A tyrosine in a loop of the target, an integrase from Bacilli, offers its aromatic ring to the binder at a site bordered by arginines. The binder is a helical minibinder of 87 residues. All structures and binding outcomes here come from computation, and none has been tested by experiment.

Target sequence: MRIQMRLSKEARVVLEELKLEYLKKGEDKTSGVIVDEIFKHFSSNFQKVDWKSVQSAPKFNEILADYTSVNPTTLNLSNSTISTMSYIRDHFNYILDMKRTVYRSFVIRLVLKAYKLEKEGTDIYL

Starting binder sequence: GRKELIEIVYVYIKFFEKVVADMVAKGLDSNEAESTVDEAHDLLDAGKPEKSYKLLYNAKKENKSDIYKKHSAELEKKVAEAKKKHQ

Structure prediction before any mutation:
Amino acid sequence: MRIQMRLSKEARVVLEELKLEYLKKGEDKTSGVIVDEIFKHFSSNFQKVDWKSVQSAPKFNEILADYTSVNPTTLNLSNSTISTMSYIRDHFNYILDMKRTVYRSFVIRLVLKAYKLEKEGTDIYL
Amino acid sequence: GRKELIEIVYVYIKFFEKVVADMVAKGLDSNEAESTVDEAHDLLDAGKPEKSYKLLYNAKKENKSDIYKKHSAELEKKVAEAKKKHQ
């Protein structure tokens, strides 16, 4: 599924860094494939993640809040990723103090922040 | 002032939420409008209401679709009410 959305500058930087890491291994992955892999990583265990702590963590906070160009990012995402995003969005409605409607851009950015925190050794689980 | 600006931002956010709902109902791609709402809220949460307003204003200005036009009169009315309230 091809979607266009605005991501924060730091979220885009994270995706480009991951693309570069794979390119150095001889793999030319798109941003969409990288997002698919990250959502696959969380697909069976996202209920066990402490999303409130991920959201409030000071590290990588610019993934959530720093803005950026008016030009959207194009992502080609698998149907399983789209489904997982919907499940995680619904889960956020139950566990976060949602004073606002959240959409796919917020879900992707918070999931990316969780991924970065975990990769750096922060315990993100309940 | 700052209170007026924040109220105007929320008025714009409500406008975009209505646009998103109409796009979804019509089976149109709402992801760009959705992400504008997400970013506007995140800018408010980061204490940057001026940037939130500019994002919303420019996104509305660049869109000429009938869905955006449908809600524009209410947007203009609510913005004017917010400005008058804070004078």

That tyrosine is the target's Y103, and the binder's V20, E34 and V37 lie against it. The binder's second helix supplies most of the starting interface, with D38 reaching the target backbone at Y103, S105 and F106, and several acidic side chains pairing with the target's R6, R100 and R109. Each mutant is built on the incumbent, the best design so far, and compared with it. Mutations always refer to the binder.

The E32D/E34L mutant, modelled in complex with the target, is seemingly a far weaker binder than the starting design. Both positions are in helix 2, where E32 forms a salt bridge with the target's R6 and E34 rests against Y103. Aspartate shortens the reach toward the arginine, and leucine replaces a charged side chain with a branched hydrocarbon. The mutant has no reliable placement on the target, and either mutation could be responsible. Neither is kept.

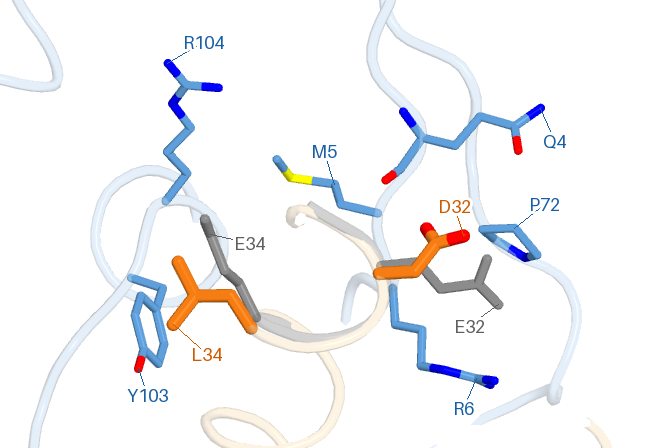
E32D/E34L overlaid on the earlier pose near the target's R6, Y103 and R104, with old side chains in gray, new ones in orange and target residues in blue. Here and below, any dashes link polar atoms that lie close in one sampled model; some don't hold up in repeat predictions, and the text doesn't count them.

According to the prediction, E34D binds far worse than the incumbent and is dropped. Again the model finds no convincing complex. Aspartate keeps the charge but has one methylene fewer, so charge alone does not suffice here. The longer glutamate stem probably matters for covering the target's Y103.

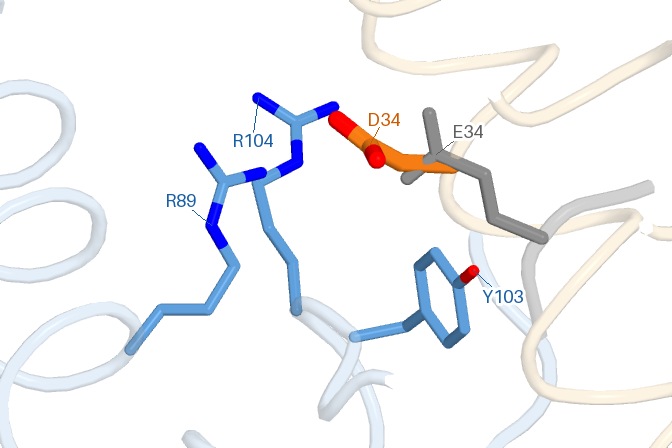
E34D with the target's R89, Y103 and R104.

It seems from the model that G1S/H41G binds more strongly, and it becomes the incumbent. Residue 1, in a terminal loop, makes no lasting target contact in either form. In helix 2, H41 leans on the target's R100, whereas G41 hydrogen-bonds to it through the backbone. Helix 1 joins in, with the binder's Y10 against K99 and E17 bonded to the backbone of T101. Meanwhile D38 gives up its bonds to R100, and S35 its bond to the R6 backbone. Removing the histidine ring plausibly lets the target loop sit closer, although the two mutations are not tested apart.

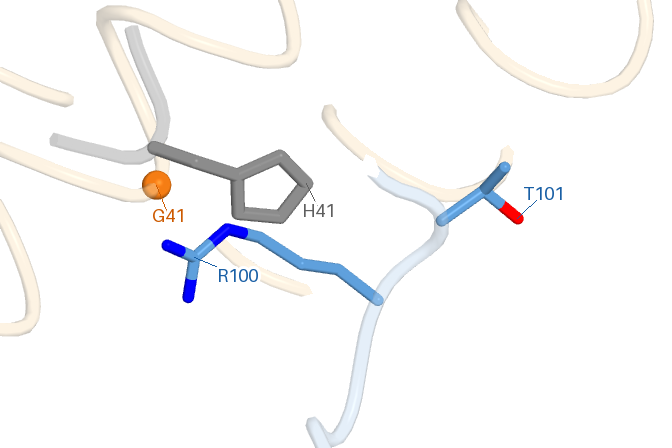
H41G with the target's R100 and T101.

The modelled D45E mutant is seemingly about as good a binder as the incumbent, which stays. D45, in helix 2, forms a salt bridge with the target's R100, while the longer glutamate only grazes M98. The binder's D38 regains its salt bridge to R100, and G41 loses its backbone bond. The arginine appears able to change partners at little net cost.

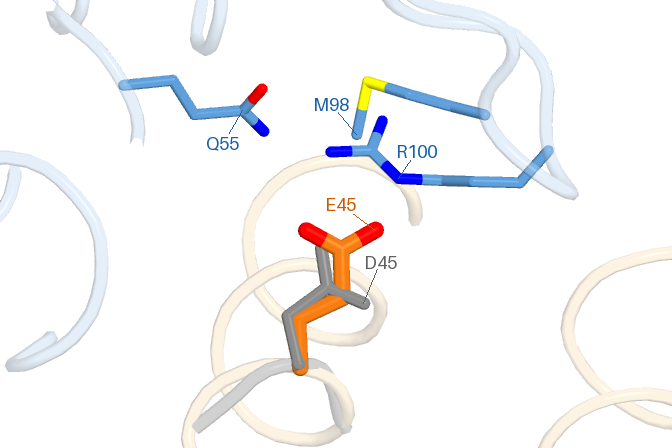
D45E with the target's Q55, M98 and R100.

The prediction has G41M/L55Y binding far worse than the incumbent, so both mutations are discarded. Methionine adds a long side chain where the glycine backbone meets the target's R100. Tyrosine enlarges a helix 3 residue that only brushes R6. No dependable pose emerges. Crowding at R100 is a reasonable suspect, but this pair cannot separate it from an effect of the tyrosine.

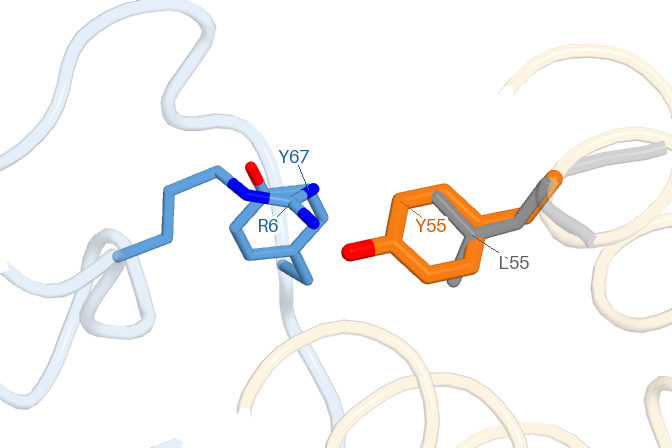
L55Y overlaid on the earlier pose, with the target's R6 and Y67.

D38L, it seems, binds far less strongly in the model and is set aside. From the middle of helix 2, D38 nestles against the target's Y103, S105 and F106 and hydrogen-bonds to their backbone, where a loop turns into a helix. Such places typically expose amide groups that suit a carboxylate. Leucine is similar in shape but cannot accept hydrogen bonds, which may be why the mutant finds no settled position.

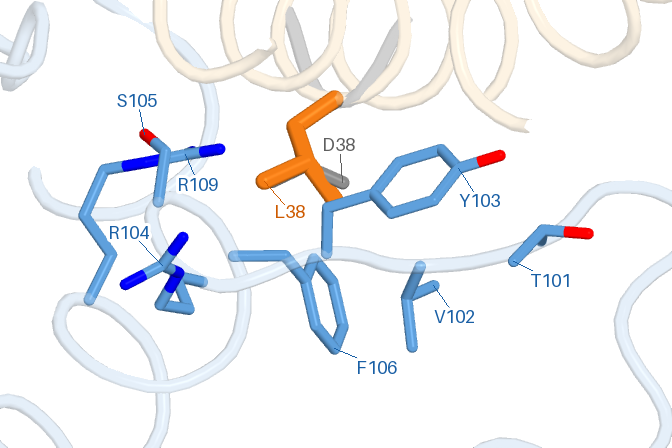
D38L overlaid on the earlier pose, with the target's Y103, R104, S105 and F106.

Modelled with the target, D38E is apparently a far weaker binder and is not retained. The carboxylate survives, yet no trustworthy complex forms. An extra methylene probably carries it past the spot where aspartate meets the target backbone. Together with D38L, this suggests that the position needs both the polar group and the short reach.

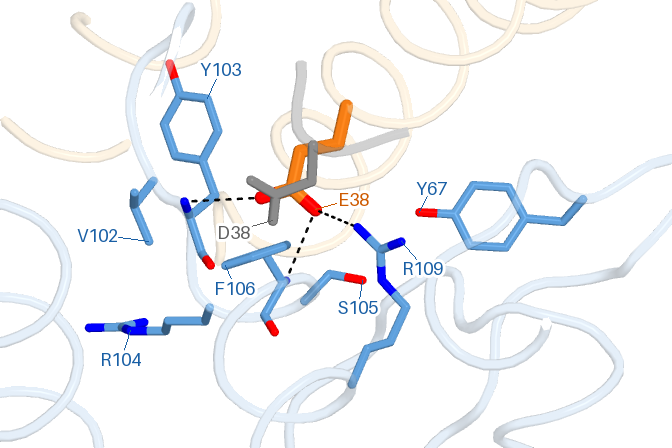
D38E with the target's Y103, S105, F106 and R109.

According to the prediction, S35N binds better and takes over as the incumbent. In helix 2, S35 only skims the target's M5, R6 and S105. Asparagine reaches further, lying against R6 and hydrogen-bonding to the backbone of Q4 in a target strand. The binder's N31 also bonds to that backbone, and its K48 gains a salt bridge with the target's D66. The longer polar side chain likely helps by engaging a strand that serine hardly reaches.

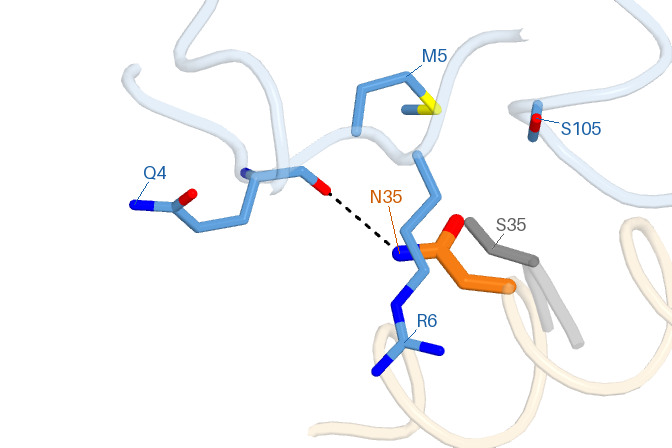
S35N with the target's Q4, M5, R6 and S105.

It seems that E76K, as computed, binds about as strongly as the incumbent, and it is not adopted. Neither glutamate nor lysine at this helix 4 position keeps contact with the target, which fits the indifference to a reversed charge.

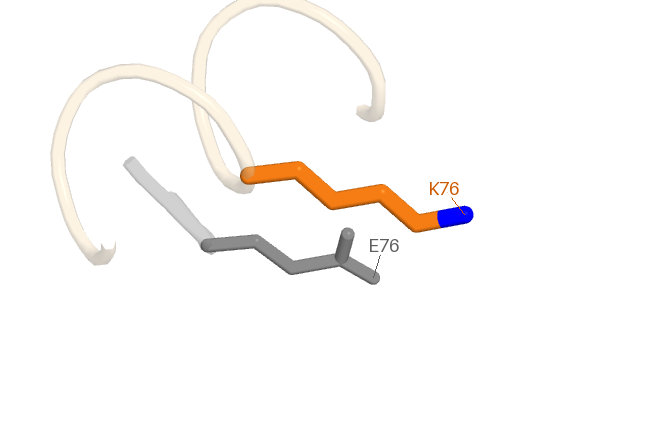
E76K, with no target residue close enough to be drawn.

The N35E mutant in its modelled complex looks no different as a binder, so asparagine stays. The bond from position 35 to the target's Q4 backbone gives way to a salt bridge with R6, a hydrogen bond to the R6 backbone and packing against M5 and R6. The exchange appears even, suggesting that this strand accepts more than one polar side chain longer than serine.

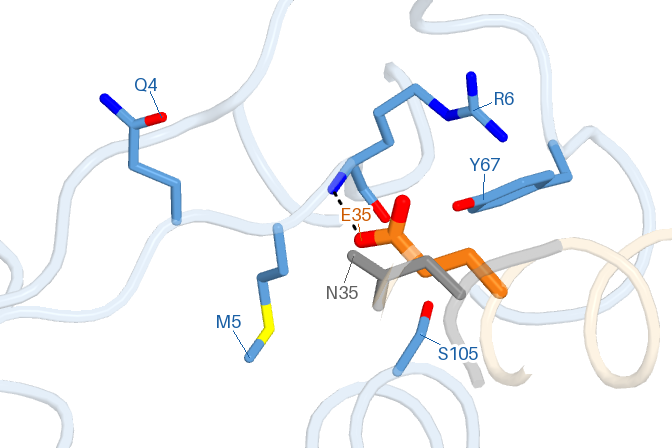
N35E with the target's Q4, M5, R6 and S105.

By the prediction, Y10M/T36N binds about the same as the incumbent and is not carried forward. In helix 1, methionine lies along the target's K99 as tyrosine does. In helix 2, T36 has by now no regular target contact, while N36 hydrogen-bonds to R6. The binder's I13 also meets R100, and K14 bonds to the K99 backbone. The contacts do not explain why these additions bring no gain.

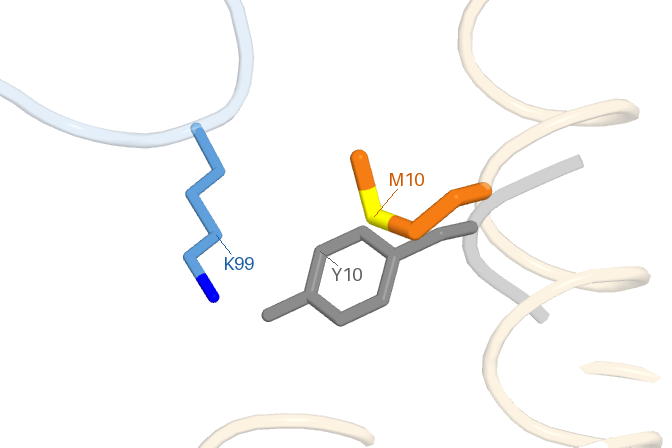
Y10M with the target's K99.

A46L seems, in the model, to bind about as strongly as the incumbent, which remains in place. This helix 2 alanine stays clear of the target, whereas leucine reaches A65. The salt bridge between the binder's K48 and the target's D66 disappears, perhaps offsetting the small hydrophobic gain.

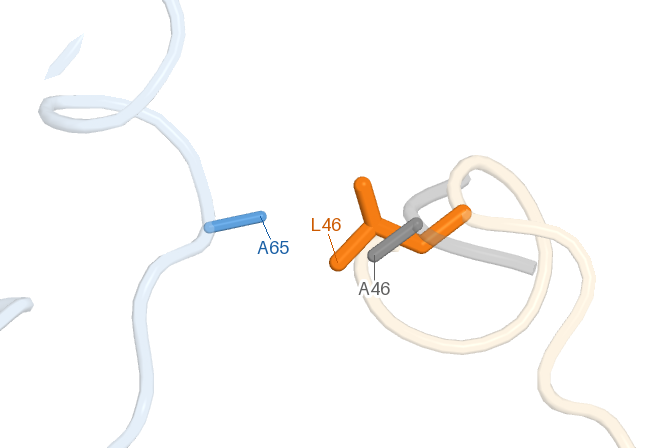
A46L with the target's A65.

The D42A mutant, modelled on the target, is seemingly a stronger binder and becomes the incumbent. This helix 2 aspartate forms salt bridges with the target's R100 and R109, while alanine makes only glancing contact with those arginines, L64 and A65. The contacts alone do not account for the gain. Possibly the salt bridges fail to repay the cost of stripping water from the carboxylate, and alanine also favors helix formation.

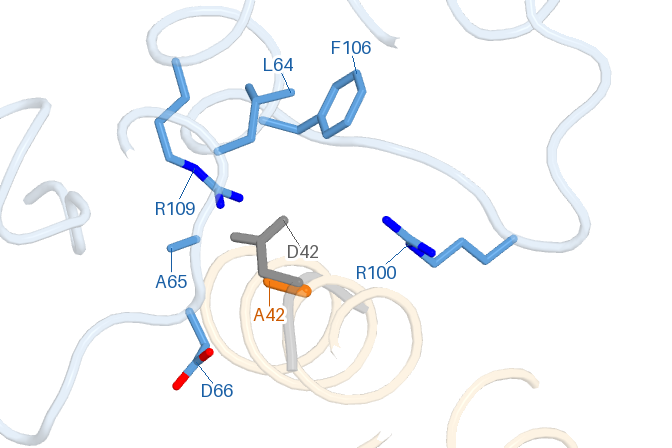
D42A with the target's L64, A65, R100 and R109.

According to the prediction, E17S binds far worse than the incumbent, and glutamate is kept. From helix 1, E17 lies against the target's T101 and hydrogen-bonds to both its side chain and its backbone. Serine is probably too short to span that gap, and the mutant cannot be placed with confidence.

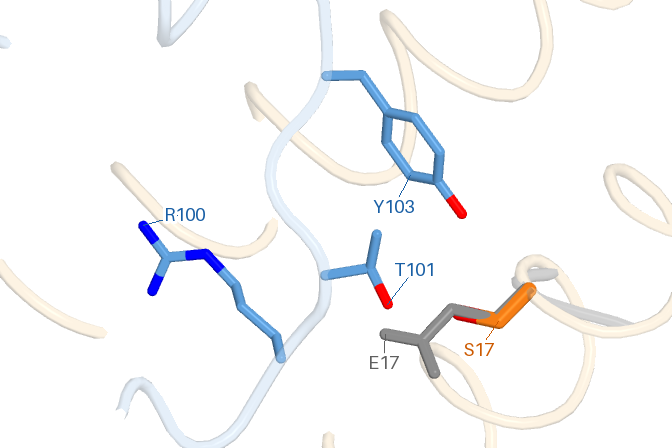
E17S overlaid on the earlier pose, with the target's R100, T101 and Y103.

It seems from the calculation that G41L binds far less strongly, and it is discarded. Leucine puts a branched side chain where the glycine backbone bonds to the target's R100, and no credible pose results. Here position 41 changes alone, which supports the idea that bulk obstructs the target loop. The starting histidine does allow a complex, but belongs to a weaker predicted design.

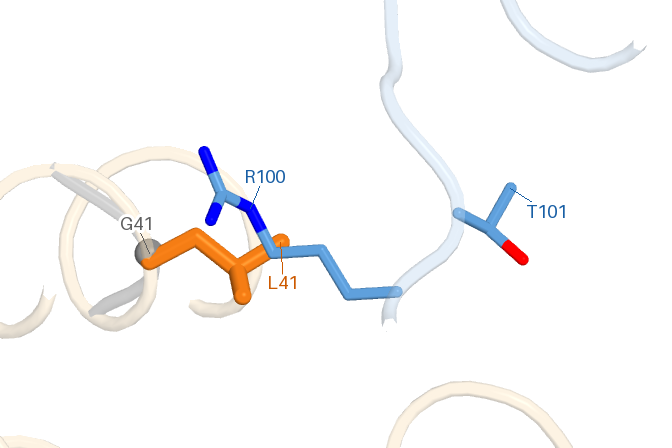
G41L overlaid on the earlier pose, with the target's R100 and T101.

Modelled in the complex, A42M is seemingly no better or worse a binder, so alanine remains. Methionine turns alanine's light touches into packing against the target's F106 and R109, without evident benefit. Since both uncharged residues serve similarly, shedding the aspartate may matter more than filling the space.

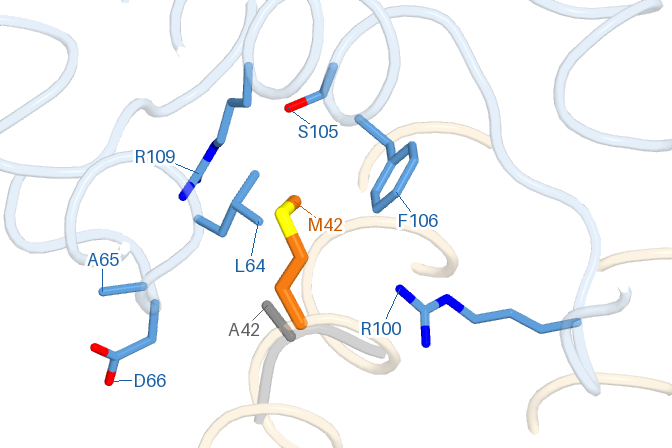
A42M with the target's L64, R100, F106 and R109.

The best design overall carries G1S/S35N/H41G/D42A. It has a confidently modelled interface and is predicted to bind far better than the starting design.

Final binder sequence: SRKELIEIVYVYIKFFEKVVADMVAKGLDSNEAENTVDEAGALLDAGKPEKSYKLLYNAKKENKSDIYKKHSAELEKKVAEAKKKHQ

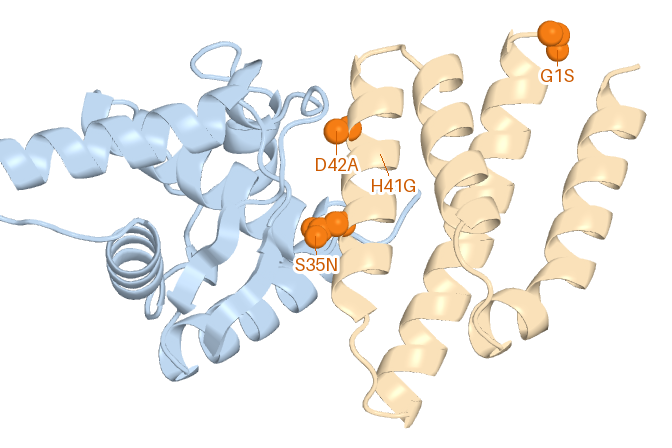
The whole final complex, with the target in pale blue, the binder in pale orange and side chains that differ from the start as orange spheres.

For this target, the predictions favor a binder built around the loop from K99 to Y103 and the start of the following helix. They favor aspartate at binder position 38 to meet the backbone of Y103, S105 and F106, glutamate at 34 alongside V20 and V37 to cover Y103, and glutamate at 17 to reach T101. Glycine suits position 41 beside R100, asparagine or glutamate suits 35 at the strand from Q4 to R6, and uncharged alanine or methionine suits 42. The substitutions at 10, 36, 45, 46 and 76 make little predicted difference. The models argue against shortening 17 or 34, lengthening 38 or making it hydrophobic, adding bulk at 41, and assuming that every target arginine needs an acidic partner.